The target is the ribonuclease VapC.

Target sequence: MYIVDTNTLIYFFKGLGNVSDRFLAVSPKNMAIPTVVLHELEYGIAKSTSPDKRRVQLKTLCAVVEILPFDAEAARLSASIRVNLEKKGTPIGAYDVLIAGTALAYQGILVTNNTKEFVRIPSLKLENWYK

Starting nanobody, numbered sequentially along its chain: EVQLVESGGGLVQPGGSLTLSCAASGSSISFFSMAWYRQAPGKKRELVAGIYRNGLALYMDSVKGRFTISRDNAKNSVYLQMNSLRAEDTAVYYCTAVRLDRRTGEPVRYWGQGTLVTVSS

Computed backbone of the complex, before any changes:
Amino acid sequence: MYIVDTNTLIYFFKGLGNVSDRFLAVSPKNMAIPTVVLHELEYGIAKSTSPDKRRVQLKTLCAVVEILPFDAEAARLSASIRVNLEKKGTPIGAYDVLIAGTALAYQGILVTNNTKEFVRIPSLKLENWYK
Amino acid sequence: EVQLVESGGGLVQPGGSLTLSCAASGSSISFFSMAWYRQAPGKKRELVAGIYRNGLALYMDSVKGRFTISRDNAKNSVYLQMNSLRAEDTAVYYCTAVRLDRRTGEPVRYWGQGTLVTVSS
């Protein structure tokens, strides 16, 4: 299961980087969007001057991929990640912690261009579709 | 191995419509996601629209609401209906087929030869 972060979806909708090859080659059944990522996308759409077309694109994608709630296991794992990184003096962004906890809870591969920060999280499988 | 041949390009006035066709051979398109790319003079190739094996269609922002991609697996063909054409839609349009290589996990993409669309008054 490929768990796609906010920036990777933005890159795809804008046609940036090499995301389109991987995004189109992977079946939507094997892709997932965390609800934290969905929140960030909806926030960006609500701020935009032309929200309608982007919201339609997002709605279409959400109808065919898995939506991963931030559940109790994701909450527990994200809290553990946060404490571990704080003890090491290398915290990451609050939403990124929640996304990582979700990816571990569902045992998925996190797809992100921000591999530099996420590599700090042990056992988290990463791919970068932008490159 | 799949081979792709585009047709339907031509000269059209702004606001006009055109339908591109892509005939596949050598393999069934049922194994692939299909897409249209375009390349304007002096520009990089860019994705226009894609369609998954299950029929889900996705569009880039520049063409959303004006273009419609469709596939007919029985005819082994893919179509791009282009409406409300603009000068900036002038490009060579390429049909593509893409899947993951099961051994490497990397995308394998096949290209057609392209068909020219010119939007000019």

All structures and outcomes here are computed predictions, not measurements.

Problem. Round 1 makes E106Y in the binder's CDR3, where the glutamate forms a salt bridge with target R22. Does this mutation tend to improve or spoil predicted binding?

Solution. It spoils it badly, and the starting sequence remains the working design. The variant has no reliably predicted position on the target. Tyrosine is bulkier and uncharged, so losing the charge pair with R22 is a likely cause.

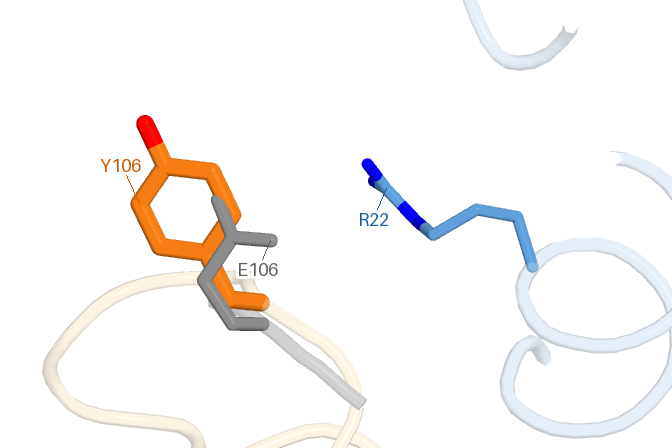
E106Y beside target R22, with the old side chain in gray, the new one in orange and the target in blue. These views use one predicted model apiece and draw its polar contacts as dashes; the text goes by what most predictions agree on, which may be fewer bonds.

Problem. Round 2 tries Y52M+L58M+R102E. In CDR2, Y52 hydrogen-bonds to the backbone of target F23 and lies against F23, L24 and P28, while binder L58 rests on target F12 and F23. R102 in CDR3 has no lasting contact. What is the predicted consequence for binding?

Solution. It is greatly reduced, and the mutations are dropped. No dependable complex emerges. Methionine cannot reproduce the ring or hydroxyl of Y52, which may matter, but the three effects cannot be separated.

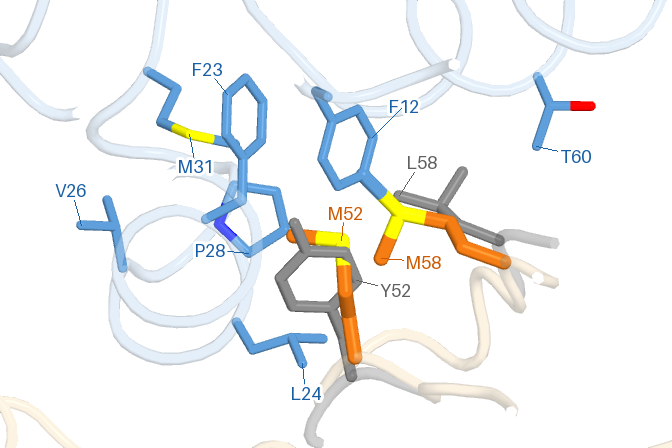
Y52M and L58M, with target residues including F12, F23, L24 and P28.

Problem. Round 3 makes N54T, at a CDR2 position with no lasting target contact. Is it harmful or helpful to the modelled complex?

Solution. Helpful, so N54T enters the working design. The threonine makes no lasting contact either, although framework K64 now touches target V56. The branched side chain might favor a useful loop shape, but local contacts do not explain the gain.

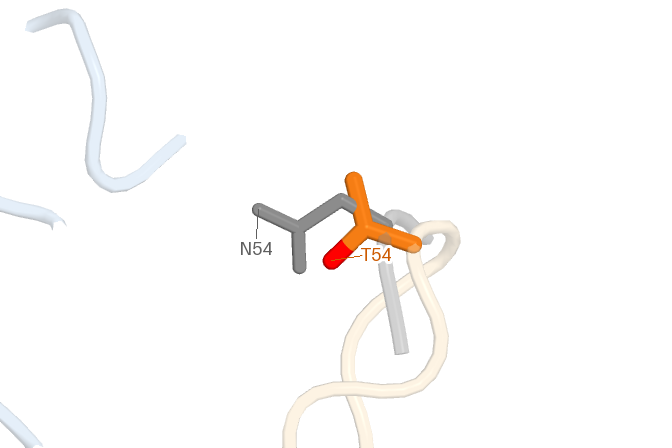
N54T, with no target residue near enough to draw.

Problem. Round 4 combines R53P in CDR2 with V108I in CDR3. Neither original residue consistently touches the target. Where does R53P+V108I land relative to the working design?

Solution. Above it in the prediction, and both mutations are kept. Neither new residue engages the target, so contacts offer no explanation. Proline may stiffen CDR2, or isoleucine may support CDR3, and either could be responsible.

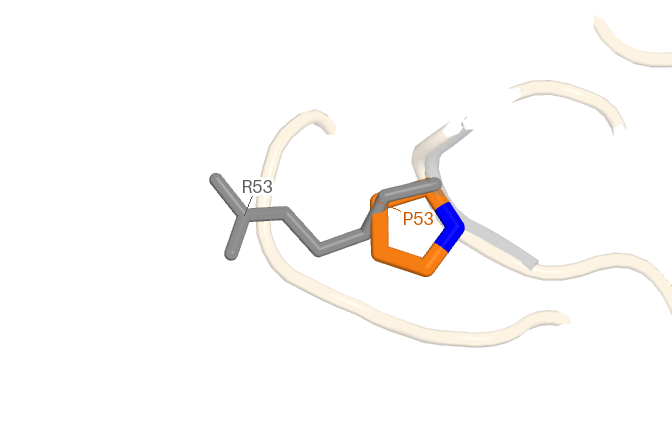
R53P, with no target residue close enough to show.

Problem. Round 5 makes P107Y in CDR3, where the proline sits against D21 and R22 on a target helix. Should we expect it to improve or spoil binding?

Solution. It is predicted to spoil it severely, so P107 stays. The variant finds no convincing placement. A large aromatic side chain may not fit where the compact ring lies, and proline's rigid backbone may also help aim neighboring E106 at target R22.

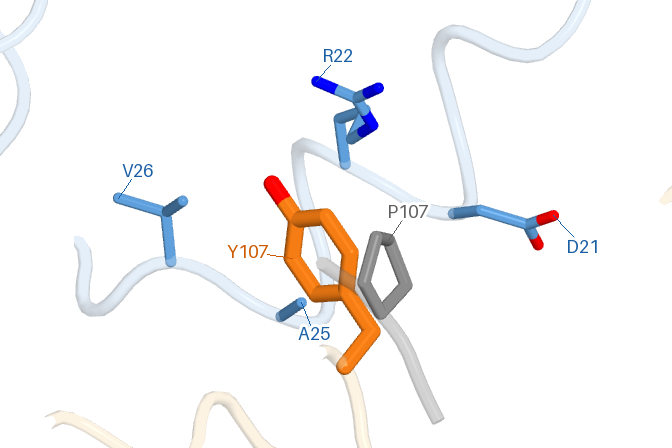
P107Y with target D21, R22, A25 and V26.

Problem. Round 6 tries Y52L+L58I in CDR2. In the working design, Y52 bonds to the backbone of target F23 and touches L24 and P28, while binder L58 meets target F12 and T60. How would you sum up the effect on binding?

Solution. Predicted binding is much reduced, and the pair is discarded. There is no trustworthy structure to inspect. Both replacements are hydrophobic, which suggests that this patch also needs a particular shape or the tyrosine's hydrogen bond.

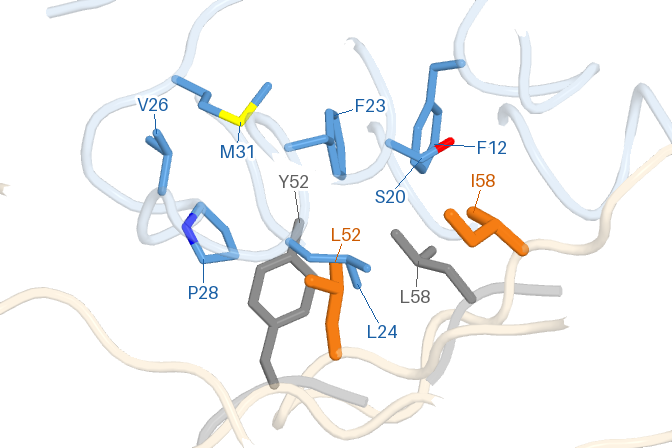
Y52L+L58I, with target residues including F12, F23, L24 and P28.

Problem. Round 7 makes Y52M alone, replacing the CDR2 side chain that bonds to the target's F23 backbone and leans on its L24 and P28. Does that harm or help the complex?

Solution. The prediction shows great harm, with no settled binding arrangement, and Y52 is retained. This mutation is therefore damaging without its round 2 companions. Flexible methionine probably cannot replace a flat ring that covers nonpolar surface while holding a hydroxyl to the target's backbone.

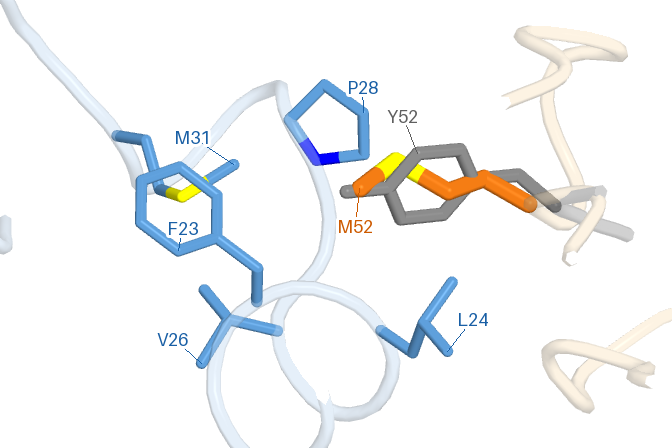
Y52M with target F23, L24, V26, P28 and M31.

Problem. Round 8 tries A35Y+A57Y+L100K. A35 in CDR1 grazes target L24, A57 in CDR2 just reaches target T60, and L100 in CDR3 rests on target A25. Where does this variant stand against the working design?

Solution. It is predicted to fall far below, and nothing is kept. Its position on the target is uncertain. The tyrosines could crowd spaces suited to alanine, or lysine could bring an unwelcome charge to a nonpolar contact, but no single culprit is established.

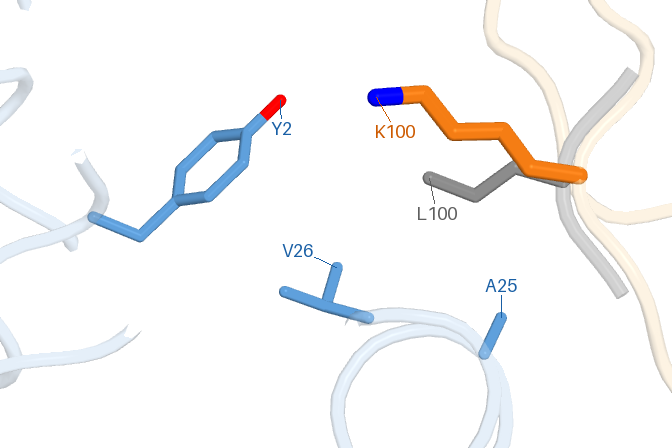
L100K laid onto the earlier design's pose, with target Y2, A25 and V26.

Problem. Round 9 makes Y59D+P107G. The backbone of Y59 in CDR2 hydrogen-bonds to target Q57, and P107 in CDR3 lies against target D21 and R22. Does the pair tend to improve or spoil modelled binding?

Solution. It spoils it considerably, and the working design stands. D59 keeps the backbone bond, but G107 only brushes target A25. The salt bridge from E106 to target R22 disappears, and framework L47 and M60 lose contact with target F12 and F13, respectively. Glycine may loosen CDR3, though Y59D could share the blame.

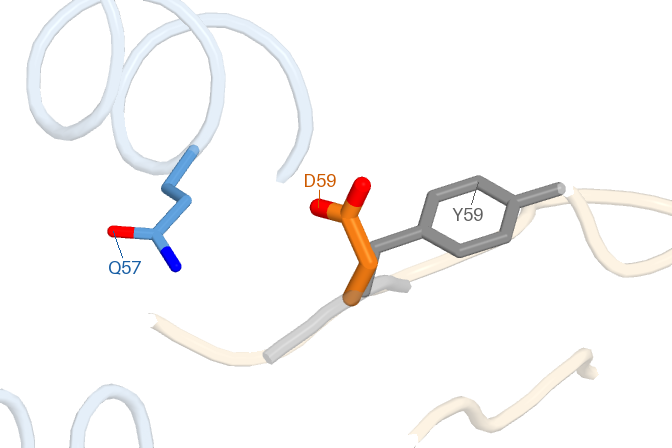
Y59D beside target Q57.

Problem. Round 10 tries Y52M+L58V in CDR2. Y52 engages target F23, L24 and P28, and L58 touches target F12 and T60. What happens to predicted binding?

Solution. It drops sharply, with no reliable complex, and neither mutation is adopted. Since Y52M is damaging alone, it could account for the result, leaving the effect of the shorter valine unknown.

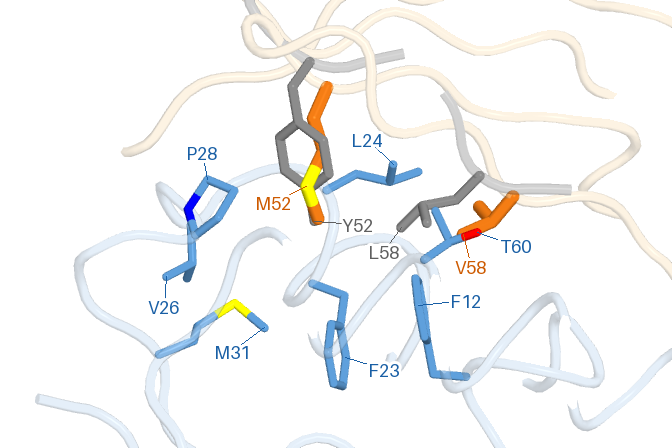
Y52M+L58V, with target residues including F12, F23, L24, P28 and T60.

Problem. Round 11 makes Y52F+E106V, changing the CDR2 residue that bonds to the backbone of target F23 and the CDR3 residue that pairs with target R22. Is this harmful or helpful?

Solution. Very harmful in the prediction, so both originals stay. The binder cannot be placed with confidence. Phenylalanine keeps the ring but lacks the hydroxyl, and valine has no charge. Either loss could matter, so this round does not prove that the hydroxyl is essential.

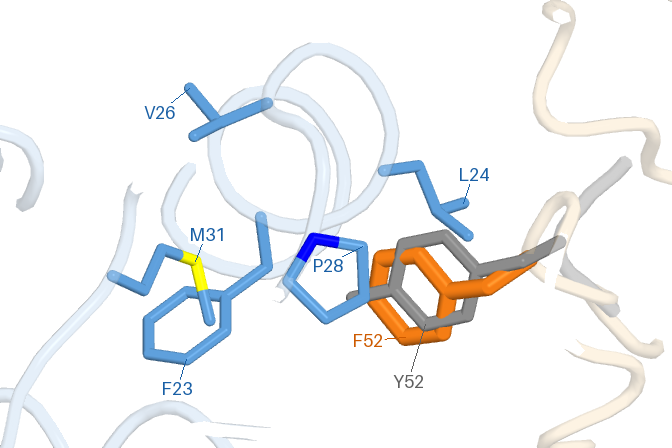
Y52F with target F23, L24, V26, P28 and M31.

Problem. Round 12 tries F32Y+T54S+R109K. F32 in CDR1 and T54 in CDR2 have no lasting target contacts, while R109 in CDR3 lies against target D21 and forms a salt bridge with it. Does the variant land above or below the working design?

Solution. It is predicted to land above, and all three mutations are carried forward. K109 keeps the salt bridge without arginine's additional packing, and Y32 and S54 make no regular contact. A positive charge seems sufficient opposite D21, but the contacts do not reveal which mutation brings the gain.

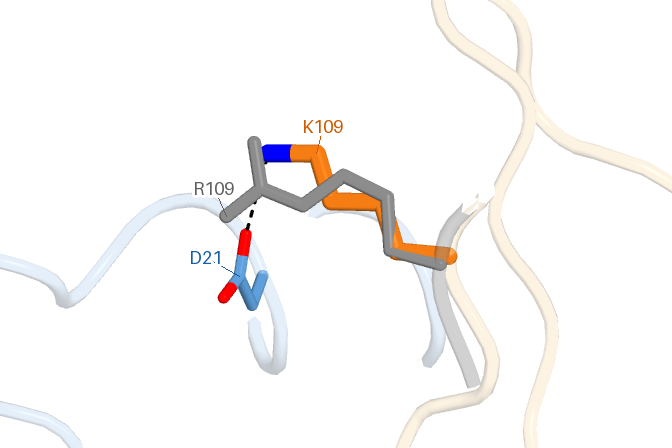
R109K beside target D21.

Problem. Round 13 makes L58Y+L100S+K109D. L58 in CDR2 touches target F12, while in CDR3, L100 touches target A25 and K109 pairs with target D21. What is the consequence for binding?

Solution. It is computed to be far weaker, with no credible placement, and the variant is set aside. Aspartate would probably repel D21, serine offers less nonpolar surface, and tyrosine may crowd F12. Any of these could contribute.

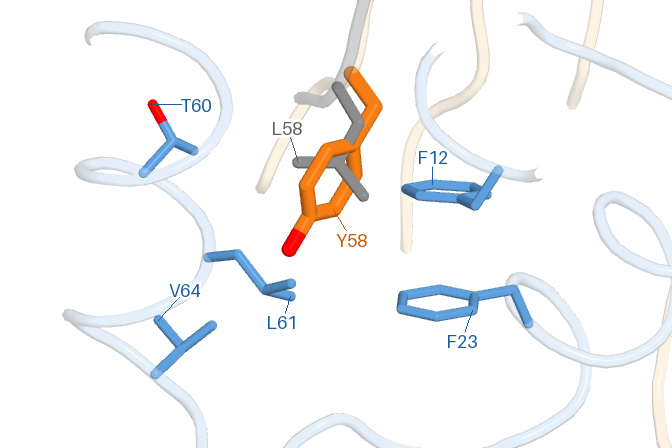
L58Y with target F12, F23, T60, L61 and V64.

Problem. Round 14 tries G50V+E106Q. G50 in CDR2 makes only glancing contact with target L24, and E106 in CDR3 holds the salt bridge to target R22. Does the pair help or harm the modelled complex?

Solution. It harms it greatly and is not kept. V50 now presses on target L24, whereas Q106 scarcely reaches target R22. Binder Y52, L56 and K109 gain packing against target F23, P28 and D21, respectively, and framework D61 loses its contact with target K14. Added packing does not guarantee a better design. The missing salt bridge is a plausible cause, consistent with round 1, though valine may also strain the fit.

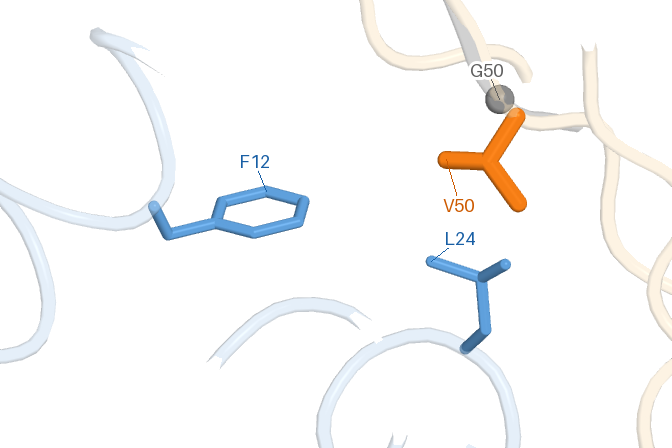
G50V with target F12 and L24.

Problem. Round 15 makes Y52M+L58V+K109R. In CDR2, Y52 engages target F23, L24 and P28, and L58 meets target F12. K109 in CDR3 pairs with target D21. Where does this variant fall relative to the working design?

Solution. Far below it in the prediction, with no dependable structure, so the working design is unchanged. Arginine at 109 pairs with D21 in earlier designs, which makes Y52M, already harmful alone, the stronger suspect.

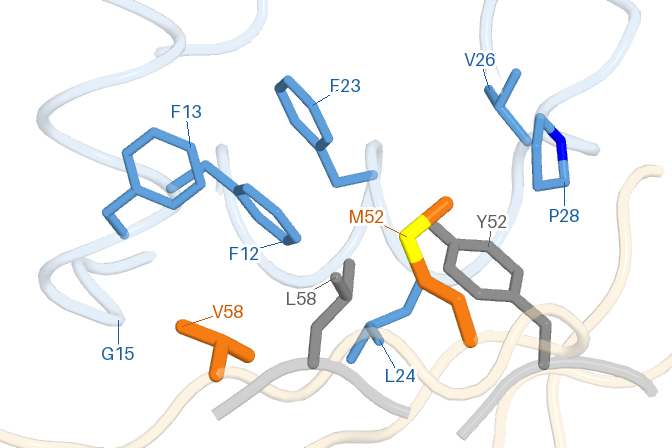
Y52M and L58V, with target residues including F12, F23, L24 and P28.

The best design overall comes from round 12. It carries F32Y+R53P+N54S+V108I+R109K relative to the start, and is predicted to be far better, with a confidently modelled interface.

Final sequence: EVQLVESGGGLVQPGGSLTLSCAASGSSISFYSMAWYRQAPGKKRELVAGIYPSGLALYMDSVKGRFTISRDNAKNSVYLQMNSLRAEDTAVYYCTAVRLDRRTGEPIKYWGQGTLVTVSS

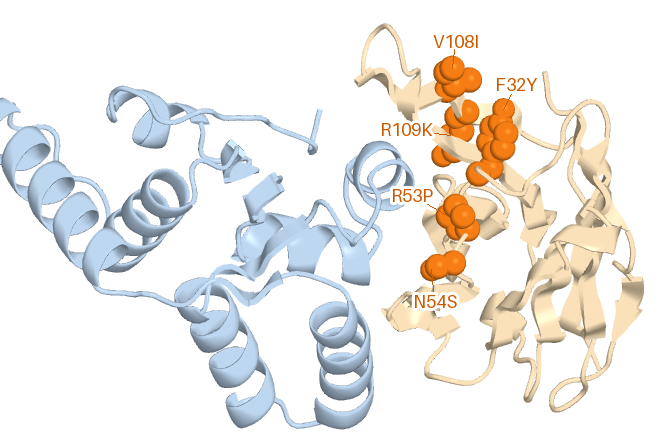
The final complex, with the target in pale blue, the binder in pale orange and side chains that differ from the start as orange spheres.

The predictions favor a binder that covers the target helix from S20 to A25 with both nonpolar and charged groups. Binder S33, L47, Y52 and V98 surround target L24, and binder V98 and L100 meet target A25. Hydrogen bonds from binder S33, Y37 and Y52 accompany this packing. In CDR3, the preferred pattern is glutamate at 106 for target R22, compact proline at 107, and a positive side chain at 109 for target D21. Single mutations give the clearest support for keeping Y52, E106 and P107.

Beside that helix, hydrophobic binder residues L47, L58 and M60 cover target F12, and binder D61 pairs with target R54, although none of these is tested alone. The favored variants preserve the main contacts, changing positions without lasting target contact or exchanging like charges. The predictions argue against replacing Y52 with an aliphatic residue, removing the charge at 106 or giving up P107. More tentatively, since the evidence comes from combined mutations, they disfavor an acid at 109, polar residues at 100, and extra bulk at 35, 50 and 57.